# Side-chain edits in a minibinder against a betaproteobacterial peptidase

Our target is a peptidase from Betaproteobacteria.

Target sequence: MTKDEVIAATRDWLEKAVIGLNLCPFAKAVYVKEQVRYVVSEATHLDGYLEDIDREIEFLAAADPQQTDTTLIMHASLLEDFLDFNDVLDLVDDAVTEHGHEGVLQVAAFHPLWQFADTEPDDIGNFTNRAPFPTIHLLREASVTRAVDAFPEAESIYERNIDTLEKLGLDGWRALGLPVGLRTPSSSKS

Starting binder sequence: MTKKERQEKRAVRRARKFLGFPPDMSDEEILEILKEHGPEVYRLLVYGFSVWDLIYLRALLRR

Here is the predicted structure of the unmutated complex.
């Protein structure tokens, strides 16, 4: 897939799932103001992937929050396994600290095979966090604080999102027509 | 270090960042508090979180 196709699929997911199902009440404002930076890593190995992330940490730290509030870093082929992706999140957290931005920047994530602990893979509640590609989400702590302060029911958002997916069901999820993101044919190696 | 040990160390590191534990509280004490607070909090600290999970954690633990 091209970078433009990866970005288009991610934007489609933001519109139809995140905003359309109200998974994040704050996403629409940032999205329509064009304050999301979309980055597609073309690294073929973990070291290059982490170098791309290092660059984006510094970019966001230096950027004007009104121009770039947050960054999504996608990859079309690496880290297909969710637990491998989850292990990489430790390294990204370490990178934020090593750059001197702990307490200023924060790391969140999405993954096409997201699975909460102690769930089955097919449990529909896991789909709340399933973007089309493995995605590192670089955030500003100040933006998180503003979201918490502005949303009086923020403490219910986790359970409400799961309820939304349970009501939607698998058929409703499929009807969104979201792109199948990270995809490896079963008979070929990735 | 085992995958479980890495996950627990990650959860404690993140908990210190978000919850403001006393600096002399042990990792084991923090782990116990996280598990008593509810399995959802521990799971999110171990497995990472989306932006809305982070908002949830901050709102919940502010109380």
């Amino acid at each position: 897939m091209t970078k433009d196709e990866v970005i288009a699929a991610t934007r489609d997911w933001l519109e139809k799932a995140v905003i359309g199902l109200n998974l994040c009440p704050f996403a629409k404002a940032v999205y329509v103001k064009e304050q999301v930076r979309y980055v597609v890593s073309e690294a073929t190995h973990l070291d290059g992937y982490l170098e791309d992330i290092d660059r984006e940490i510094e970019f966001l730290a230096a950027a004007d929050p009104q121009q770039t509030d947050t960054t999504l870093i996608m990859h079309a082929s690496l880290l297909e396994d969710f637990l491998d992706f989850n292990d990489v999140l430790d390294l990204v957290d370490d990178a934020v600290t090593e750059h001197g931005h702990e307490g200023v920047l924060q790391v969140a994530a999405f993954h096409p095979l997201w699975q909460f602990a102690d769930t089955e893979p097919d449990d529909i509640g896991n789909f709340t966090n399933r973007a089309p590609f493995p995605t590192i989400h670089l955030l500003r702590e100040a933006s998180v604080t503003r979201a918490v302060d502005a949303f009086p029911e923020a403490e219910s958002i986790y359970e409400r999102n799961i309820d939304t997916l349970e009501k939607l069901g698998l058929d409703g999820w499929r009807a969104l027509g979201l792109p199948v993101g990270l995809r490896t044919p079963s008979s070929s190696k990735s | 270090m085992t995958k479980k040990e890495r996950q627990e160390k990650r959860a404690v590191r993140r908990a210190r960042k978000f919850l403001g534990f006393p600096p002399d509280m042990s990792d084991e004490e923090i782990l116990e508090i996280l598990k008593e607070h509810g399995p959802e909090v521990y799971r999110l600290l171990v497995y990472g979180f989306s932006v809305w999970d982070l908002i949830y954690l901050r709102a919940l633990l502010r109380r």

All structures and binding effects here are computed predictions, so experiments might show something different.

## The binder's helices

We begin with Arg58His, taking the starting design as our baseline. Arg58, on binder helix 4, forms a salt bridge with the target's Glu141 and rests against its Val144. Once the edit is made, the binder is predicted to grip more loosely, so the baseline stands. The mutant cannot be placed reliably on the target, which leaves the cause open.

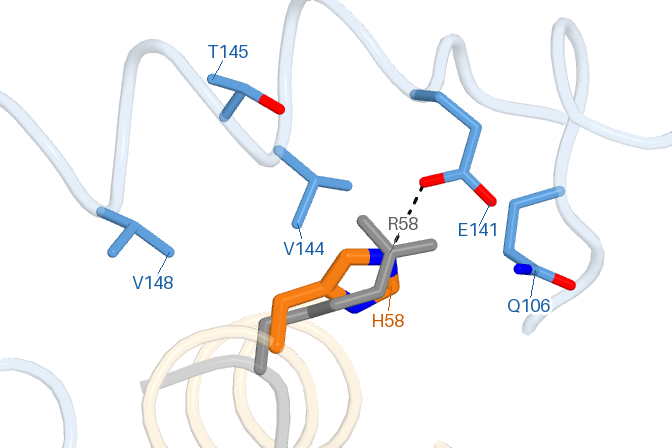
Arg58His near target Glu141 and Val144, with the old side chain in gray, the new one in orange and target residues in blue. In every panel, a dashed line is a polar contact in that particular model; some don't hold up in repeat predictions, and the text doesn't count them.

Next is Leu44Lys, on helix 3, where the leucine touches target Phe116 and Tyr158. The predicted outcome for engagement is no real change, and leucine stays. Lysine retains only the Tyr158 contact, while binder Val46 picks up target Ala117. Perhaps lysine's long carbon chain partly stands in for leucine.

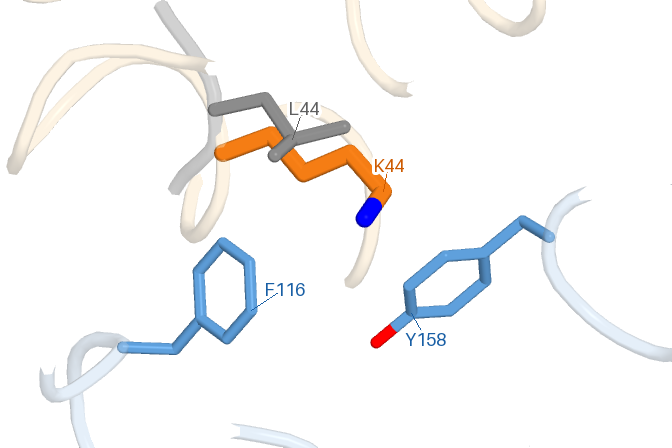
Leu44Lys beside target Phe116 and Tyr158.

Here we examine Phe18Lys, on helix 1, where the phenylalanine only grazes target Gln106. Predicted binding is greatly enhanced, and this mutant becomes the baseline. The lysine forms a salt bridge with target Asp93 and hydrogen bonds to target Gln106 and the Val107 backbone. Nearby, binder Arg14 gains hydrogen bonds to target Asn86, and binder Lys17 pairs with target Asp94. A flexible, positive side chain probably suits this acidic, polar patch much better than a nonpolar ring.

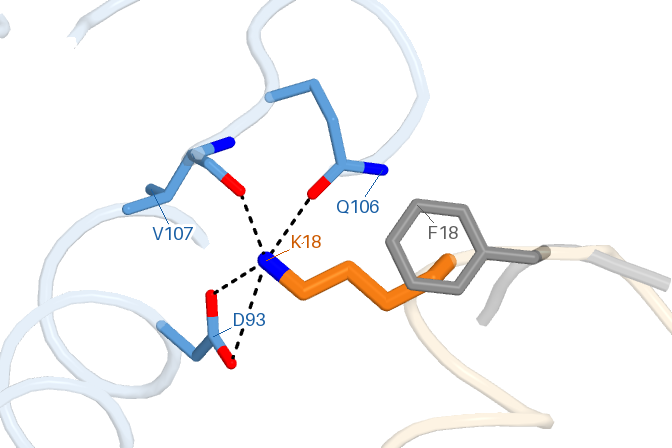
Phe18Lys with target Asp93, Gln106 and Val107, the old binder overlaid on the new pose.

## The loop and the start of helix 4

Val51Ile lengthens a helix 4 side chain that lies against target His137 and Leu139. The computed binding outcome, compared with the baseline, is a wash, so we keep valine. Isoleucine meets the same partners, suggesting that the extra carbon fits but adds little.

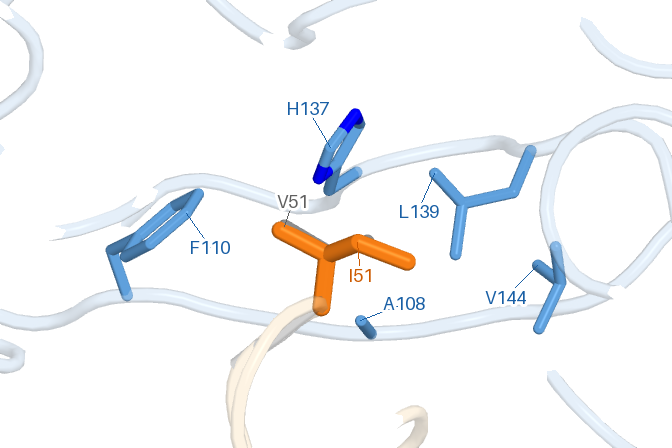
Val51Ile among target Phe110, His137 and Leu139.

Phe49Trp takes us into the loop before helix 4, where the phenylalanine's backbone hydrogen bonds to the backbone of target Ala109. With this edit, the binder is expected to hold on far more loosely, and we set it aside. The backbone bond survives, although binder Lys17 loses its hydrogen bond to target Thr97. The larger ring may be hard to accommodate, but the contacts don't explain so large a loss.

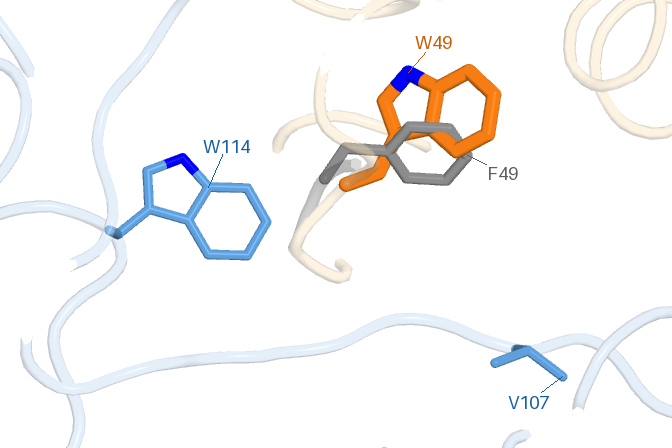
Phe49Trp near target Val107 and Trp114.

Back on helix 4, Leu54Met replaces a leucine that leans on target Val144. The modelled outcome for engagement is a loss, so leucine remains. Methionine keeps that contact and also reaches target Gln106, while binder Lys18 stops resting against that glutamine. The longer side chain may be intruding on the lysine's site.

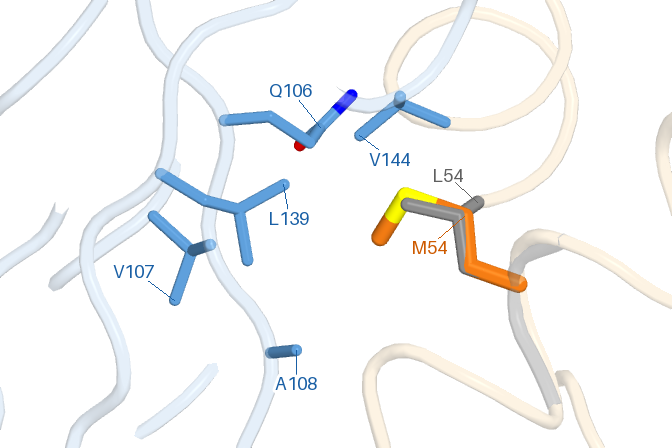
Leu54Met with target Gln106, Leu139 and Val144.

Now consider Trp52Val. This helix 4 tryptophan nestles among target Val18, Leu23, Cys24, Phe110 and Ile157, and hydrogen bonds to target Asn129. Predicted binding is diminished, and the edit is dropped. Of those partners, valine reaches only Cys24 and Ile157, so it is probably too small for this hydrophobic pocket.

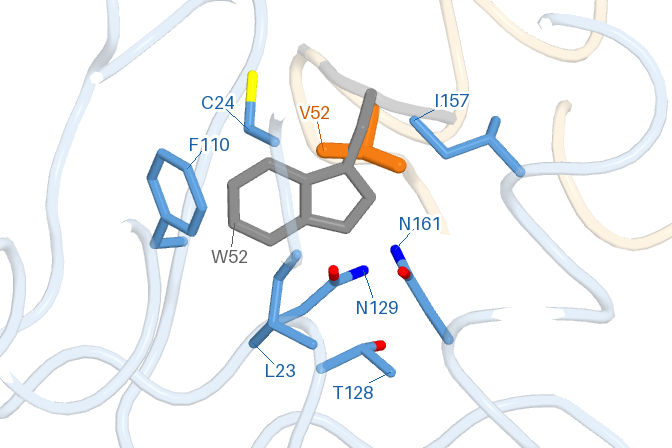
Trp52Val among target Leu23, Cys24, Phe110, Asn129 and Ile157.

## The acidic patch and the nonpolar surfaces

Lys17Arg returns us to helix 1. The lysine pairs with target Asp94, hydrogen bonds to target Thr97, and bonds through its backbone to target Gln106. Against the baseline, the predicted result is a wash, and lysine stays. Arginine keeps the salt bridge and backbone bond, gives up Thr97, and lies along target Asp93 and Asp94. Either positive side chain seems to serve.

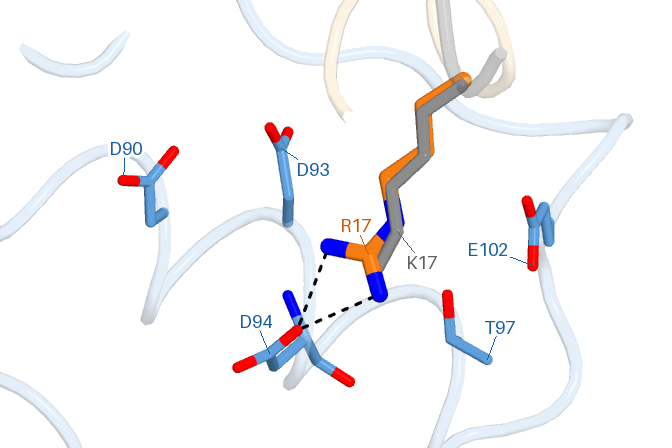
Lys17Arg near target Asp93, Asp94 and Thr97.

Trp52Phe puts a smaller ring where tryptophan fills the hydrophobic pocket and bonds to target Asn129. Once it is made, the binder is predicted to grip about as tightly as the baseline, which we retain. Phenylalanine still touches target Val18, Leu23, Cys24 and Phe110 but lacks the hydrogen bond. Filling the pocket appears to matter more than that bond.

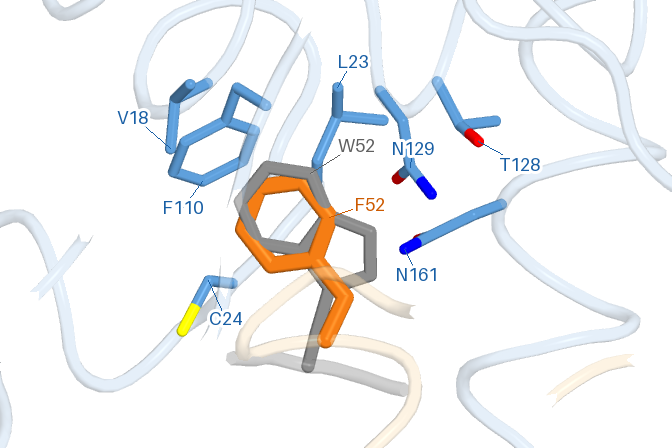
Trp52Phe among target Val18, Leu23, Cys24, Phe110 and Asn129.

Gly48Met adds a side chain to a loop residue whose backbone hydrogen bonds to target Asn86. The computed outcome for engagement is essentially no change, so glycine stays. Methionine keeps the bond and spreads across target Phe82, Phe85, Asn86, Ala109, His111 and Trp114. Meanwhile, binder Ser50 loses its hydrogen bond to target Asn129, and binder Glu40 loses contact with target Tyr158. These gains and losses may cancel.

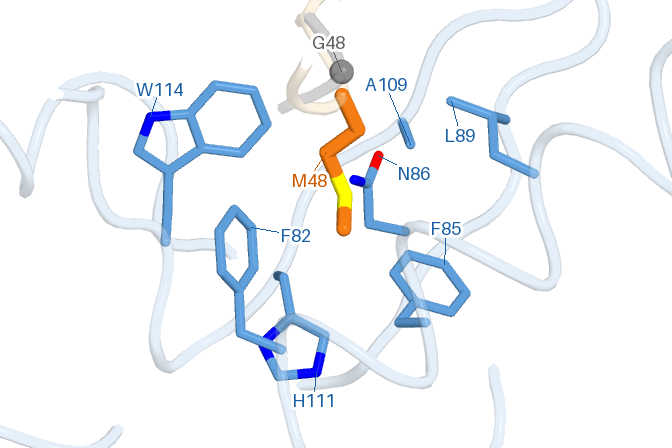
Gly48Met with target Phe82, Phe85, Asn86, His111 and Trp114.

## Helices 3 and 4 and the loop between them

Here we look at Tyr42Ile, on helix 3, where the tyrosine makes no lasting contact with the target. Predicted binding is enhanced, and this mutant becomes the baseline. Isoleucine has no consistent target partner either, and binder Arg63 loses its salt bridge to target Glu155. The contacts don't account for the gain, which might arise within the binder's own fold.

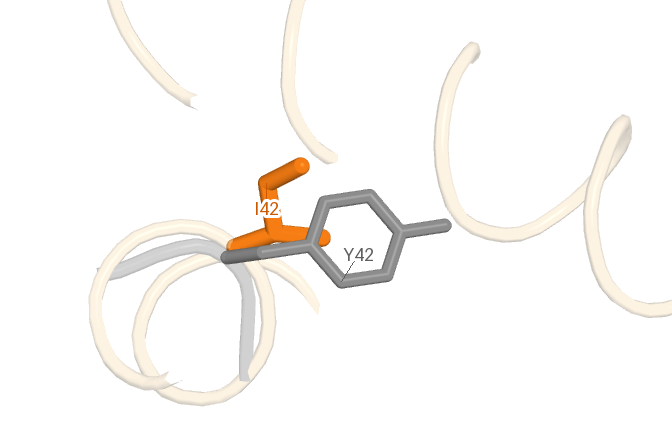
Tyr42Ile, with no target residue close enough to be drawn.

Tyr56Ile changes a helix 4 ring that lies across target Glu155, Ile157 and Tyr158. Compared with the baseline, the predicted binding outcome is a large loss, and we keep tyrosine. Isoleucine reaches only Tyr158. Binder Leu44 also loses touch with that residue, and binder Trp52 trades target Ile157 for Thr128. The broad ring probably both covers this surface and helps seat its neighbours.

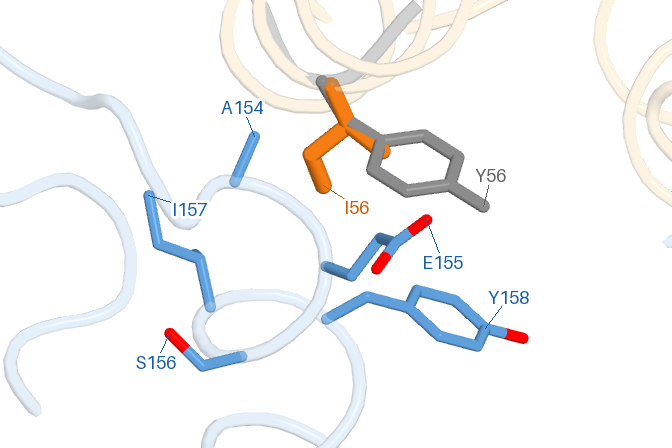
Tyr56Ile beside target Glu155, Ile157 and Tyr158.

Trp52Met offers a flexible chain in place of the rings that occupy the pocket and bond to target Asn129. With this edit, the binder is expected to hold about as tightly, and the baseline stands. Methionine touches target Leu23, Cys24, Phe110 and Ile157 without the hydrogen bond. Like phenylalanine, it seems to have the nonpolar reach that valine lacks.

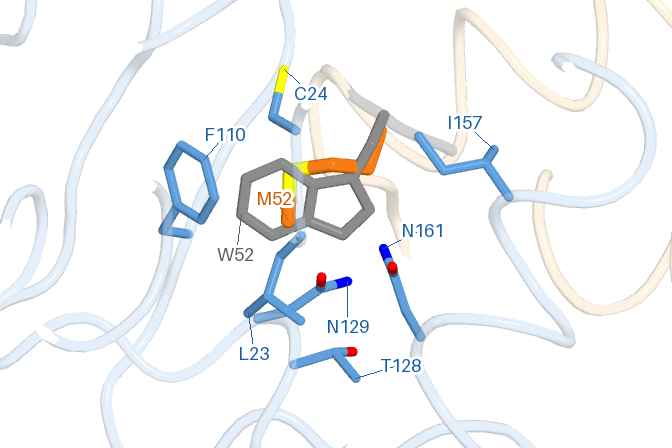
Trp52Met among target Leu23, Cys24, Phe110 and Ile157.

Leu54Ala trims the helix 4 leucine that meets target Val144. The predicted effect on engagement is a loss, so we leave it behind. Alanine only brushes target Gln106, Leu139 and Val144, and binder Lys17 and Lys18 lose their hydrogen bonds to Gln106. New contacts elsewhere, including binder Lys17 with target Glu102, apparently don't compensate. With methionine also faring worse, this site seems to favor leucine's size and shape.

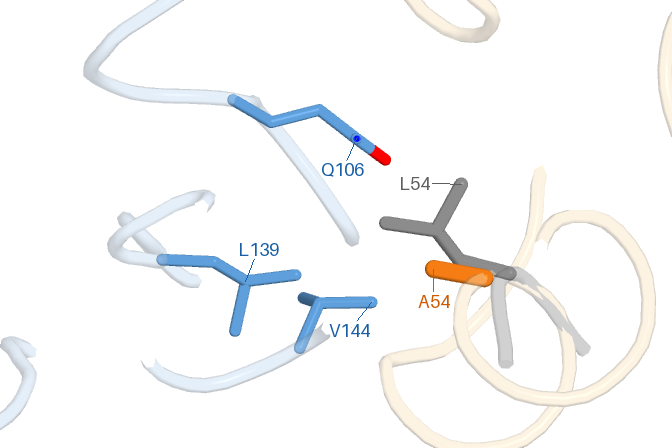
Leu54Ala with target Gln106, Leu139 and Val144.

Now we examine Arg58Glu, reversing the charge of the residue that pairs with target Glu141 and touches target Val144. Computed binding is essentially unaffected, and arginine stays. Glutamate keeps the Val144 contact but sits near the like charge of Glu141. The salt bridge therefore looks dispensable, and losing it is unlikely to explain the histidine result.

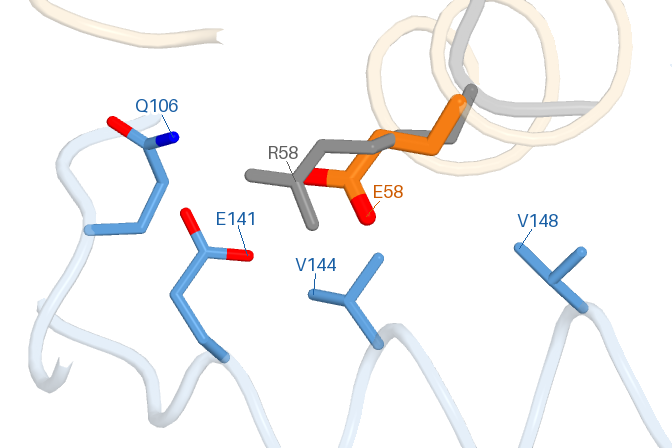
Arg58Glu near target Glu141 and Val144.

Phe49Leu shrinks the loop residue whose backbone bonds to target Ala109. Against the baseline, the predicted binding outcome is a gain, and we carry it forward. The backbone bond persists. Binder Arg43 now rests on target Asp118, binder Leu54 touches target Gln106, and binder Arg63 regains its salt bridge to target Glu155. Since leucine does better than phenylalanine and tryptophan much worse, less bulk here may let the surrounding interface settle.

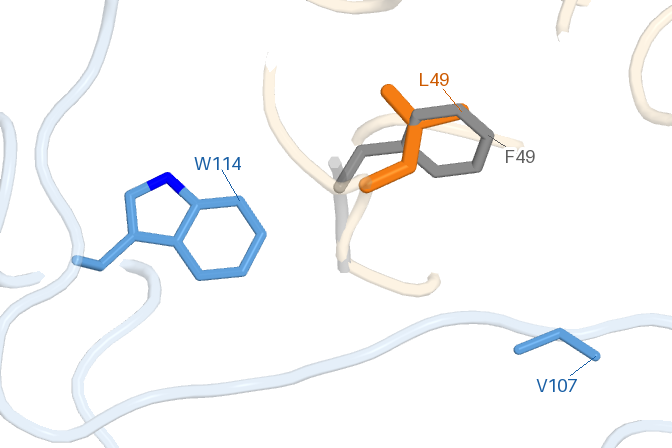
Phe49Leu near target Val107 and Trp114.

## The whole interface

The best design overall combines Phe18Lys, Tyr42Ile and Phe49Leu, and is predicted to bind far better than the start.

Final binder sequence: MTKKERQEKRAVRRARKKLGFPPDMSDEEILEILKEHGPEVIRLLVYGLSVWDLIYLRALLRR

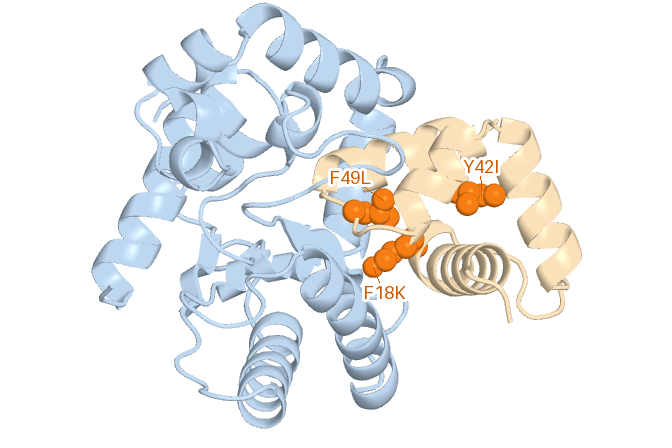
The final complex, with the target in pale blue, the binder in pale orange and side chains that differ from the start as orange spheres.

So what does this target want? On binder helix 1, the predictions favor positive side chains facing target Asp90, Asp93 and Asp94. The clearest case is lysine at 18, while lysine or arginine serves at 17.

On helix 4, they favor well-fitted nonpolar surfaces: valine or isoleucine at 51, tryptophan, phenylalanine or methionine at 52, leucine at 54, and tyrosine at 56. Binder position 58 tolerates either charge.

In the binder's loop, they favor leucine at 49, with its backbone bonded to target Ala109, while extra contacts from position 48 bring no net benefit. Away from the interface, they prefer isoleucine to tyrosine at 42, for reasons that remain unclear.

The binder residues to avoid, by these predictions, are valine at 52, alanine or methionine at 54, histidine at 58 and, above all, tryptophan at 49 and isoleucine at 56.